Biochemist: Our target is the protein component of bacterial ribonuclease P, and the binder is a nanobody.

Target sequence: MSPLSWPRSRRLLASSRFTACYEQGRKFYTRHFVLFVLSRVDAGEGLRLGLTVSRKVGRAVRRNRIRRVLREFFRLHQEDIDRPFDIVVVPKRNLDPKTVDLALVEQEFPPVLSRVLREAPAAAHHERP

Starting design: EVQLVESGGGLVQAGGSLRLSCAASGFDDYLAFYGWYRQAPGKQRVVVASILEDGGPDYSNSVKGRFTISRDNAKNTVYLQMNSLKPEDTAVYYCAKLIIDDSETSFSFYKYWGQGTQVTVSS

Structure prediction before any mutation:
Amino acid sequence: MSPLSWPRSRRLLASSRFTACYEQGRKFYTRHFVLFVLSRVDAGEGLRLGLTVSRKVGRAVRRNRIRRVLREFFRLHQEDIDRPFDIVVVPKRNLDPKTVDLALVEQEFPPVLSRVLREAPAAAHHERP
Amino acid sequence: EVQLVESGGGLVQAGGSLRLSCAASGFDDYLAFYGWYRQAPGKQRVVVASILEDGGPDYSNSVKGRFTISRDNAKNTVYLQMNSLKPEDTAVYYCAKLIIDDSETSFSFYKYWGQGTQVTVSS
Repeated sequence: MSPLSWPRSRRLLASSRFTACYEQGRKFYTRHFVLFVLSRVDAGEGLRLGLTVSRKVGRAVRRNRIRRVLREFFRLHQEDIDRPFDIVVVPKRNLDPKTVDLALVEQEFPPVLSRVLREAPAAAHHERP
Repeated sequence: EVQLVESGGGLVQAGGSLRLSCAASGFDDYLAFYGWYRQAPGKQRVVVASILEDGGPDYSNSVKGRFTISRDNAKNTVYLQMNSLKPEDTAVYYCAKLIIDDSETSFSFYKYWGQGTQVTVSS
């Protein structure tokens, strides 16, 4: 996959995968977002991203802009976090949807993703000893 | 308080159709998805179809092409159109809603269930 492309295979689409992230994943927080991170054990390729942006966040145009900004961030940074993770991102209630742009996400997400990389075990790591 | 009320079940001959409805009410902070599940006698409750808050539908292989999930946001209602019904579709059908609740130190999810509606497909 090209480092700047974001094909459909990078997107979580099935509710079962969202449920797995919520039930089995680890939670990480930014100021305005929550990330549920689930490592895949099946040596799958790369990050897959799911977004839960409910209608309580705002009107459809605003919600679609938030989704585009989040996808753009992950597309641009995918080589920095190219691990077999399923990640679901959820805006917190304290997010003002009008403030969401790439600059906001660039400020909030890199520190939390560094923690994810340190704290989540690599998928597909064969059992050793 | 979240409530889910299913309706539209009944007895139908094989090859027939039914449309299930699920009226949702109550507070709904961050909806993740709606789903339709079914439970045949002596079996586990399994997902049949789901629809993400802002995504498309997803279906189990056993119903793909025959069932269609949809929602009407104005009525806060989710539907399951069931066509070409087979006797193996006989089950209690449940509507489910998954929502997410946040707090400063925790983030939880909750799955809410309706009471179920019986669908019986006779051969």

How does it sit?

Structural biologist: All structures and rankings here come from computation, with no binding measured. Numbering is sequential along each chain, not by an antibody scheme. In CDR1, Y30 lies against target K56 and R93. In CDR2, L52 meets target L13, S15 and F18, while D54 forms a salt bridge with target R67. CDR3 lays F107 across the target's strands and gathers L98, I100 and F109 around Y22 on a target helix.

Biochemist: What does T105D do in the binder's CDR3?

Structural biologist: It ranks higher and becomes the current lead. Threonine has no stable partner, whereas aspartate grazes target Y29 and K92, and binder F107 also gains contact with that lysine. A negative charge probably suits its positive neighbour.

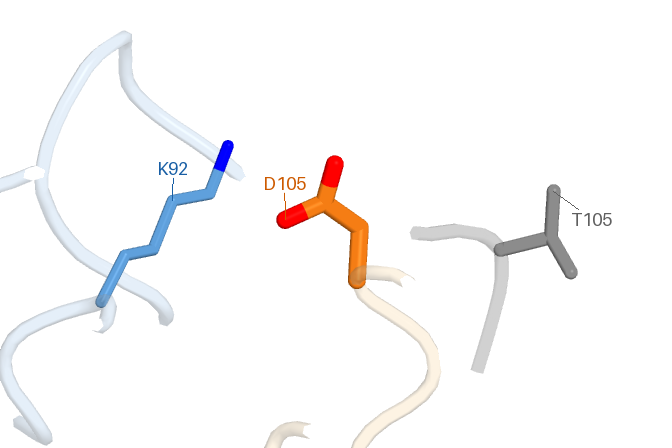
T105D near target K92, with the old binder overlaid on the new pose, the old side chain gray, the new orange and the target blue. Only one of the repeated predictions is pictured each time, with dashes for its possible hydrogen bonds; the text goes by what most predictions agree on, which may be fewer bonds.

Biochemist: Keeping D105, what about F109Y in the same loop?

Structural biologist: That mutant ranks lower. Phenylalanine rests against target Y22 and E23, but the tyrosine version cannot be placed reliably. The added hydroxyl may be hard to accommodate against that helix.

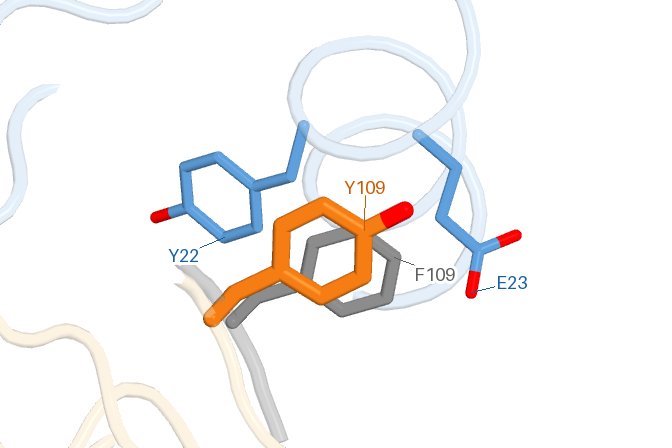
F109Y with target Y22 and E23.

Biochemist: And F109M?

Structural biologist: Lower than the current lead too, again with an uncertain placement. Methionine is hydrophobic but flexible and has no ring. Taken with tyrosine, it suggests that this patch prefers a plain aromatic side chain.

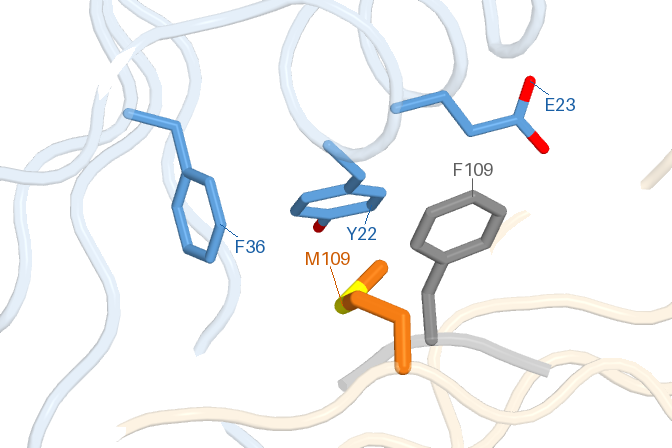
F109M with target Y22, E23 and F36.

Biochemist: How does E53S fare in CDR2?

Structural biologist: It ranks lower. In the current lead, glutamate makes a salt bridge with target R55, while the short, neutral serine finds no lasting contact. Losing that charge pair is the likely cost.

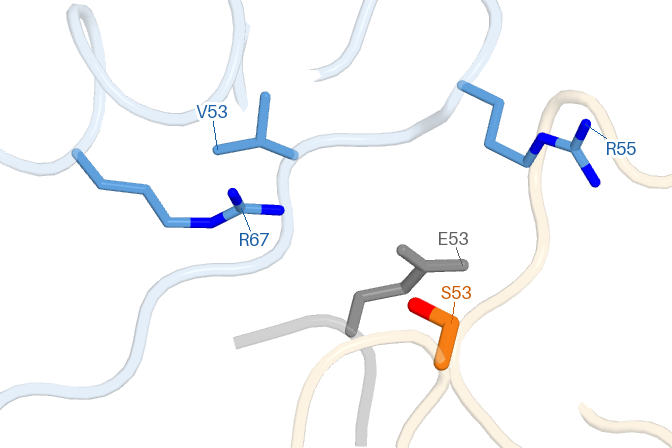
E53S with target V53, R55 and R67.

Biochemist: Suppose D54I in CDR2 comes with F107Q in CDR3?

Structural biologist: The pair ranks far lower. D54 normally pairs with target R67, and F107 covers target Y29, V34, F36 and K92. The mutant has no dependable pose. Removing a charge from one site and putting a polar group on a largely hydrophobic one could both hurt, but their effects cannot be separated.

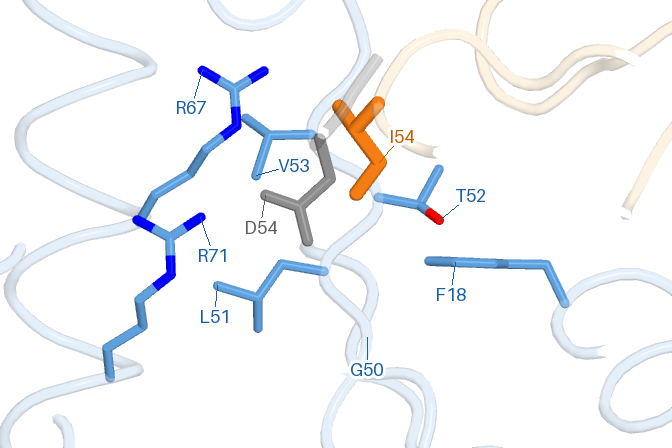
D54I among target residues including F18, V53, R67 and R71.

Biochemist: What about a small CDR3 change, I100V?

Structural biologist: The ranking is about level, and the current lead keeps isoleucine. Valine, one carbon smaller, still touches target Y22 but no longer reaches target V90, so that contact seems dispensable.

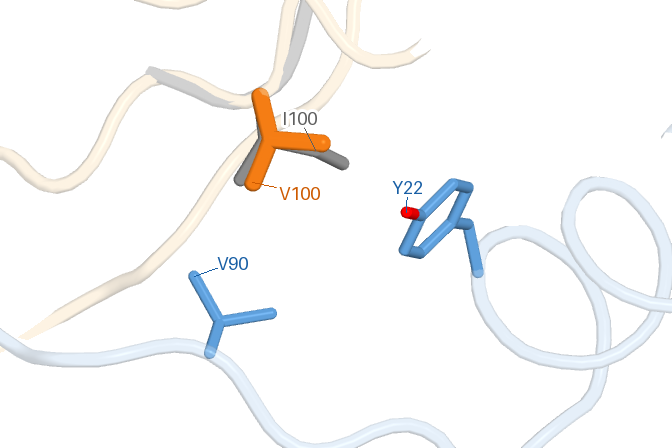
I100V with target Y22 and V90.

Biochemist: And A32R in CDR1 together with D102Q in CDR3?

Structural biologist: This mutant comes out lower. Alanine touches target Y22, whereas arginine lies against target R55, bringing like charges together. Glutamine preserves the aspartate's contacts with target R93 and adds target K92. The binder also shifts, gaining hydrogen bonds from CDR2 while I100 leaves target Y22 and F107 leaves target K92. Repulsion is a plausible cause, though neither change is tested alone.

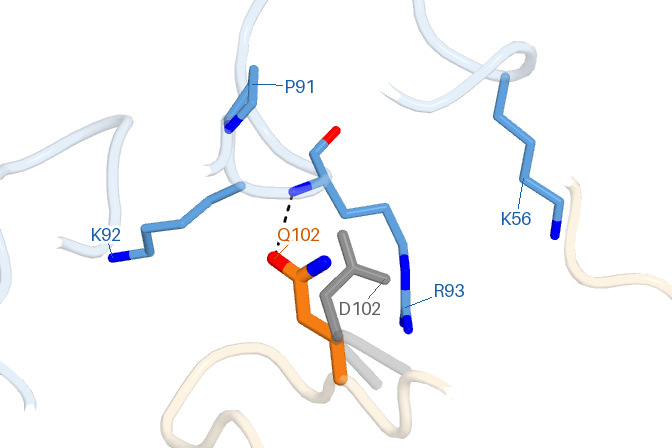
D102Q with target K56, P91, K92 and R93.

Biochemist: What happens with D29Y in CDR1 and S103T in CDR3?

Structural biologist: They rank lower. D29 only brushes target S54 and K56, and S103 only brushes target R93. With such light contacts before and no trustworthy placement after, the structures offer no explanation.

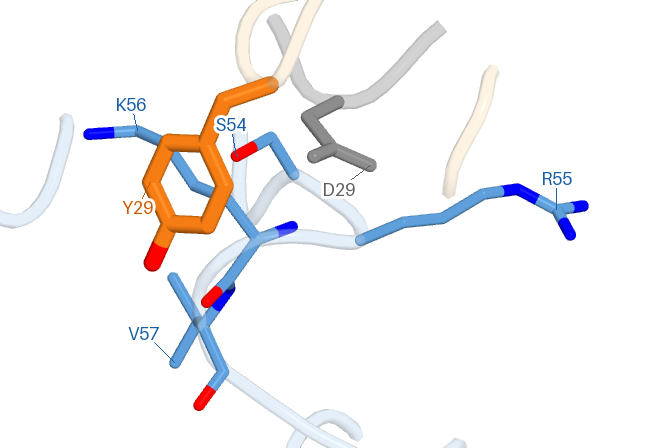
D29Y overlaid on the earlier design's pose, with target S54, R55, K56 and V57.

Biochemist: How about D29P with A32S, both in CDR1?

Structural biologist: That ranks far higher, and both changes join D105 in the current lead. Their own contacts hardly explain it: proline just skims target K56, and serine gives up alanine's contact with target Y22. Their neighbours gain, however. Binder Y30 makes a backbone hydrogen bond to target S54 and settles against target R93, and binder L31 meets target T52. Meanwhile, binder F33, D58 and D102 lose some packing. Proline restricts the backbone, so the pair may favor a better-fitting loop shape, but neither can take the credit alone.

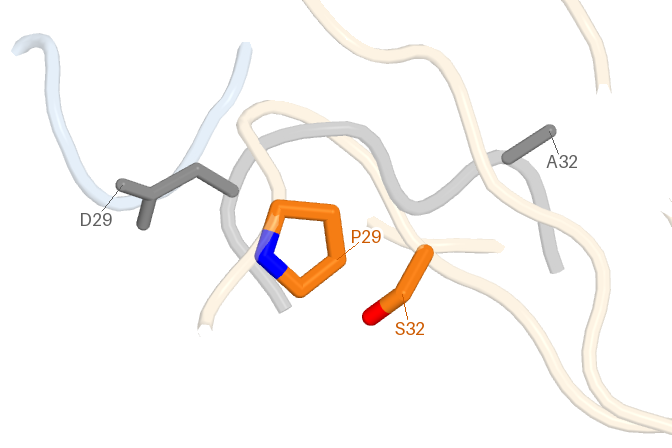
D29P and A32S, with the old binder overlaid on the new pose and no target residue near enough to draw.

Biochemist: From that design, what does F107M do in CDR3?

Structural biologist: It ranks far lower. Phenylalanine here touches target V34 and K92, with a backbone hydrogen bond to target K27. Methionine retains these and adds target F36 and V90, so local contacts do not account for the drop. Elsewhere, target R93 loses its hydrogen bond from binder Y30 and its salt bridge with binder D102, although D102 gains hydrogen bonds to it. Perhaps the rigid ring helps hold the surrounding interface in position.

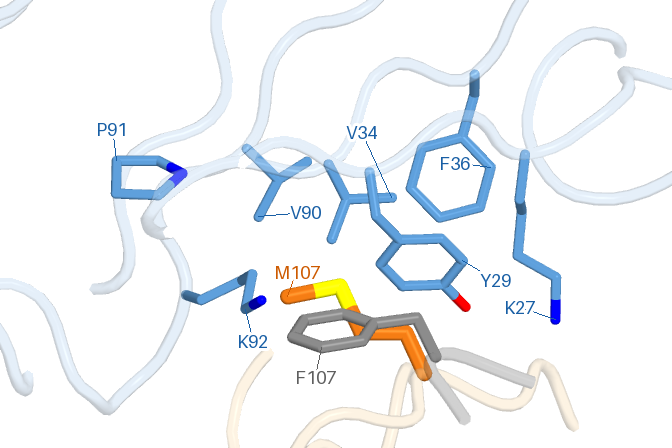
F107M with target residues including K27, V34, F36, V90 and K92.

Biochemist: And Y30E in CDR1?

Structural biologist: Far lower than the current lead. Tyrosine nestles among target S54, K56, K92 and R93 and hydrogen-bonds to the target backbone at P91 and R93. The glutamate mutant has no reliable placement. An acid might seem suited to those basic neighbours, but it probably cannot replace the ring's broad surface and reach.

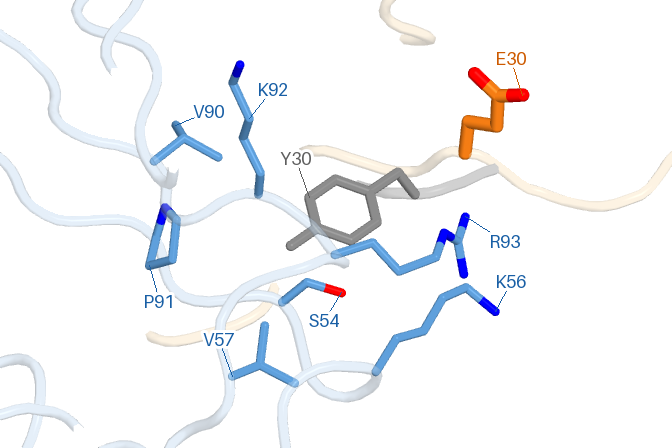
Y30E overlaid on the earlier design's pose, with target residues including S54, K56, P91, K92 and R93.

Biochemist: What if P29W in CDR1 accompanies F109Y in CDR3?

Structural biologist: The combination falls far lower. P29 has only a glancing contact with target K56, while F109 lies against target T19, Y22 and E23. The new contacts are uncertain. F109Y alone is already unfavorable in an earlier lead, and replacing proline with bulky tryptophan may also disturb CDR1.

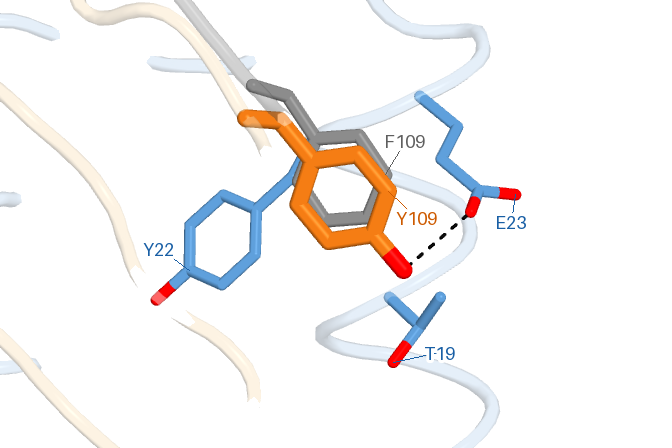
F109Y with target T19, Y22 and E23.

Biochemist: How does L52N in CDR2 fare with F107S in CDR3?

Structural biologist: This mutant also ranks far lower. Asparagine keeps leucine's contact with target S15 but loses target F18, and serine holds none of the phenylalanine's contacts. CDR1 gains some contacts, while binder E53 loses some with target S54 and R55. Both changes remove hydrophobic surface, a likely cause, though their shares are unknown.

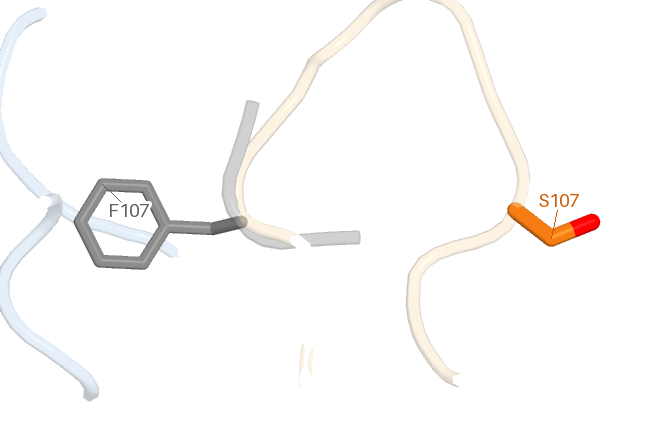
F107S, with the old binder overlaid on the new pose and no target residue near enough to draw.

Biochemist: What about I100H in CDR3?

Structural biologist: It lands far lower. Isoleucine now sits against target Y22 and F36, and with histidine the binder's position is unresolved. Since valine is tolerated in an earlier lead, this aromatic patch seems to prefer a compact aliphatic group to a polar ring.

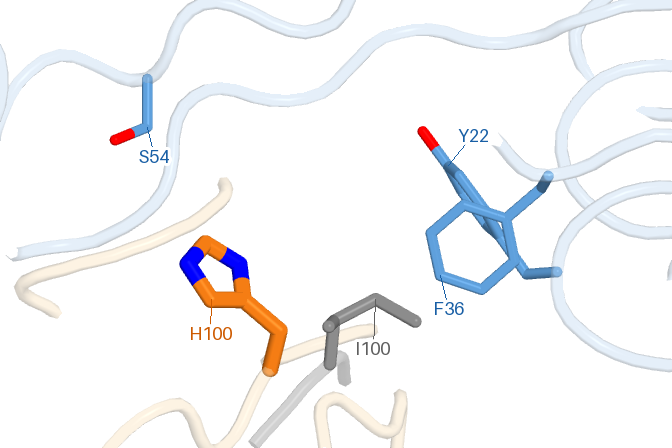
I100H with target Y22, F36 and S54.

Biochemist: And L31S in CDR1 with S108G in CDR3?

Structural biologist: Together they rank far lower. L31 fits against target T52, S54 and V90, whereas S108 scarcely reaches target K27. No convincing pose emerges for the mutant. Lost leucine packing could be responsible, as could extra loop flexibility from glycine.

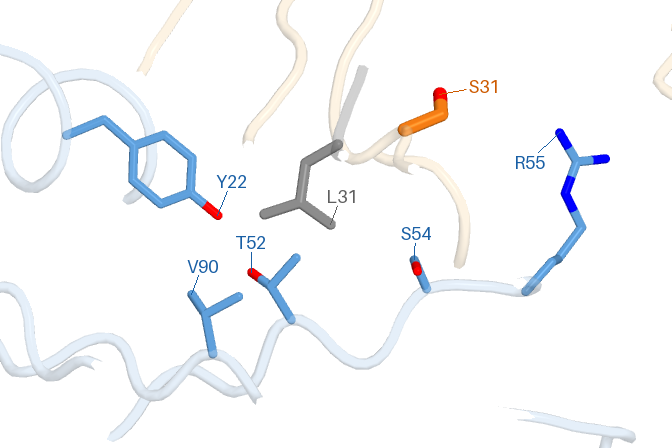
L31S with target Y22, T52, S54, R55 and V90.

Biochemist: Which design is best overall?

Structural biologist: The one carrying D29P, A32S and T105D. It ranks far higher than the start and has a confidently predicted interface, in which D105 forms a salt bridge with target K92.

Final design: EVQLVESGGGLVQAGGSLRLSCAASGFDPYLSFYGWYRQAPGKQRVVVASILEDGGPDYSNSVKGRFTISRDNAKNTVYLQMNSLKPEDTAVYYCAKLIIDDSEDSFSFYKYWGQGTQVTVSS

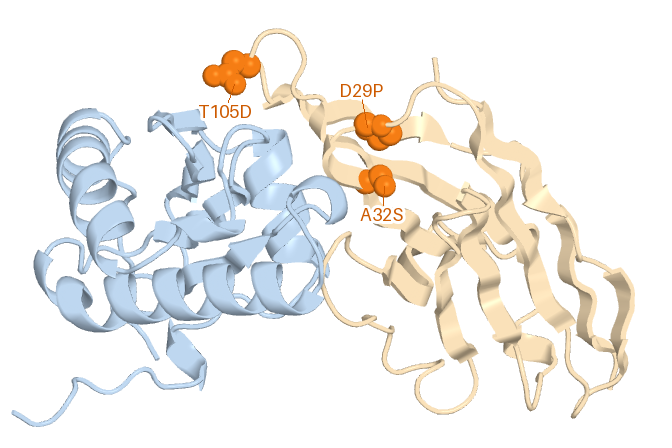
The whole final complex, with the target pale blue, the binder pale orange and side chains that differ from the start as orange spheres.

Biochemist: So what does this target want from a binder?

Structural biologist: The predictions favor hydrophobic contacts supported by acidic side chains. They favor aromatic rings at three binder positions: tyrosine at 30 beside the target's P91 to R93 loop, phenylalanine at 107 on its strands, and phenylalanine at 109 against its Y22 helix. Position 100 suits isoleucine or valine. Leucines at 31 and 52 appear useful, as does the P29 and S32 combination, though that evidence comes from paired changes.

Among the acids, binder D28 pairs with target K56, D54 with target R63 and R67, D102 with target R93, and D105 with target K92, while E53 sits by target R55. For better predicted binding, avoid replacing the rings, even with close relatives, making the hydrophobic positions polar, stripping acids from CDR2, or, more tentatively, placing a positive charge beside target R55.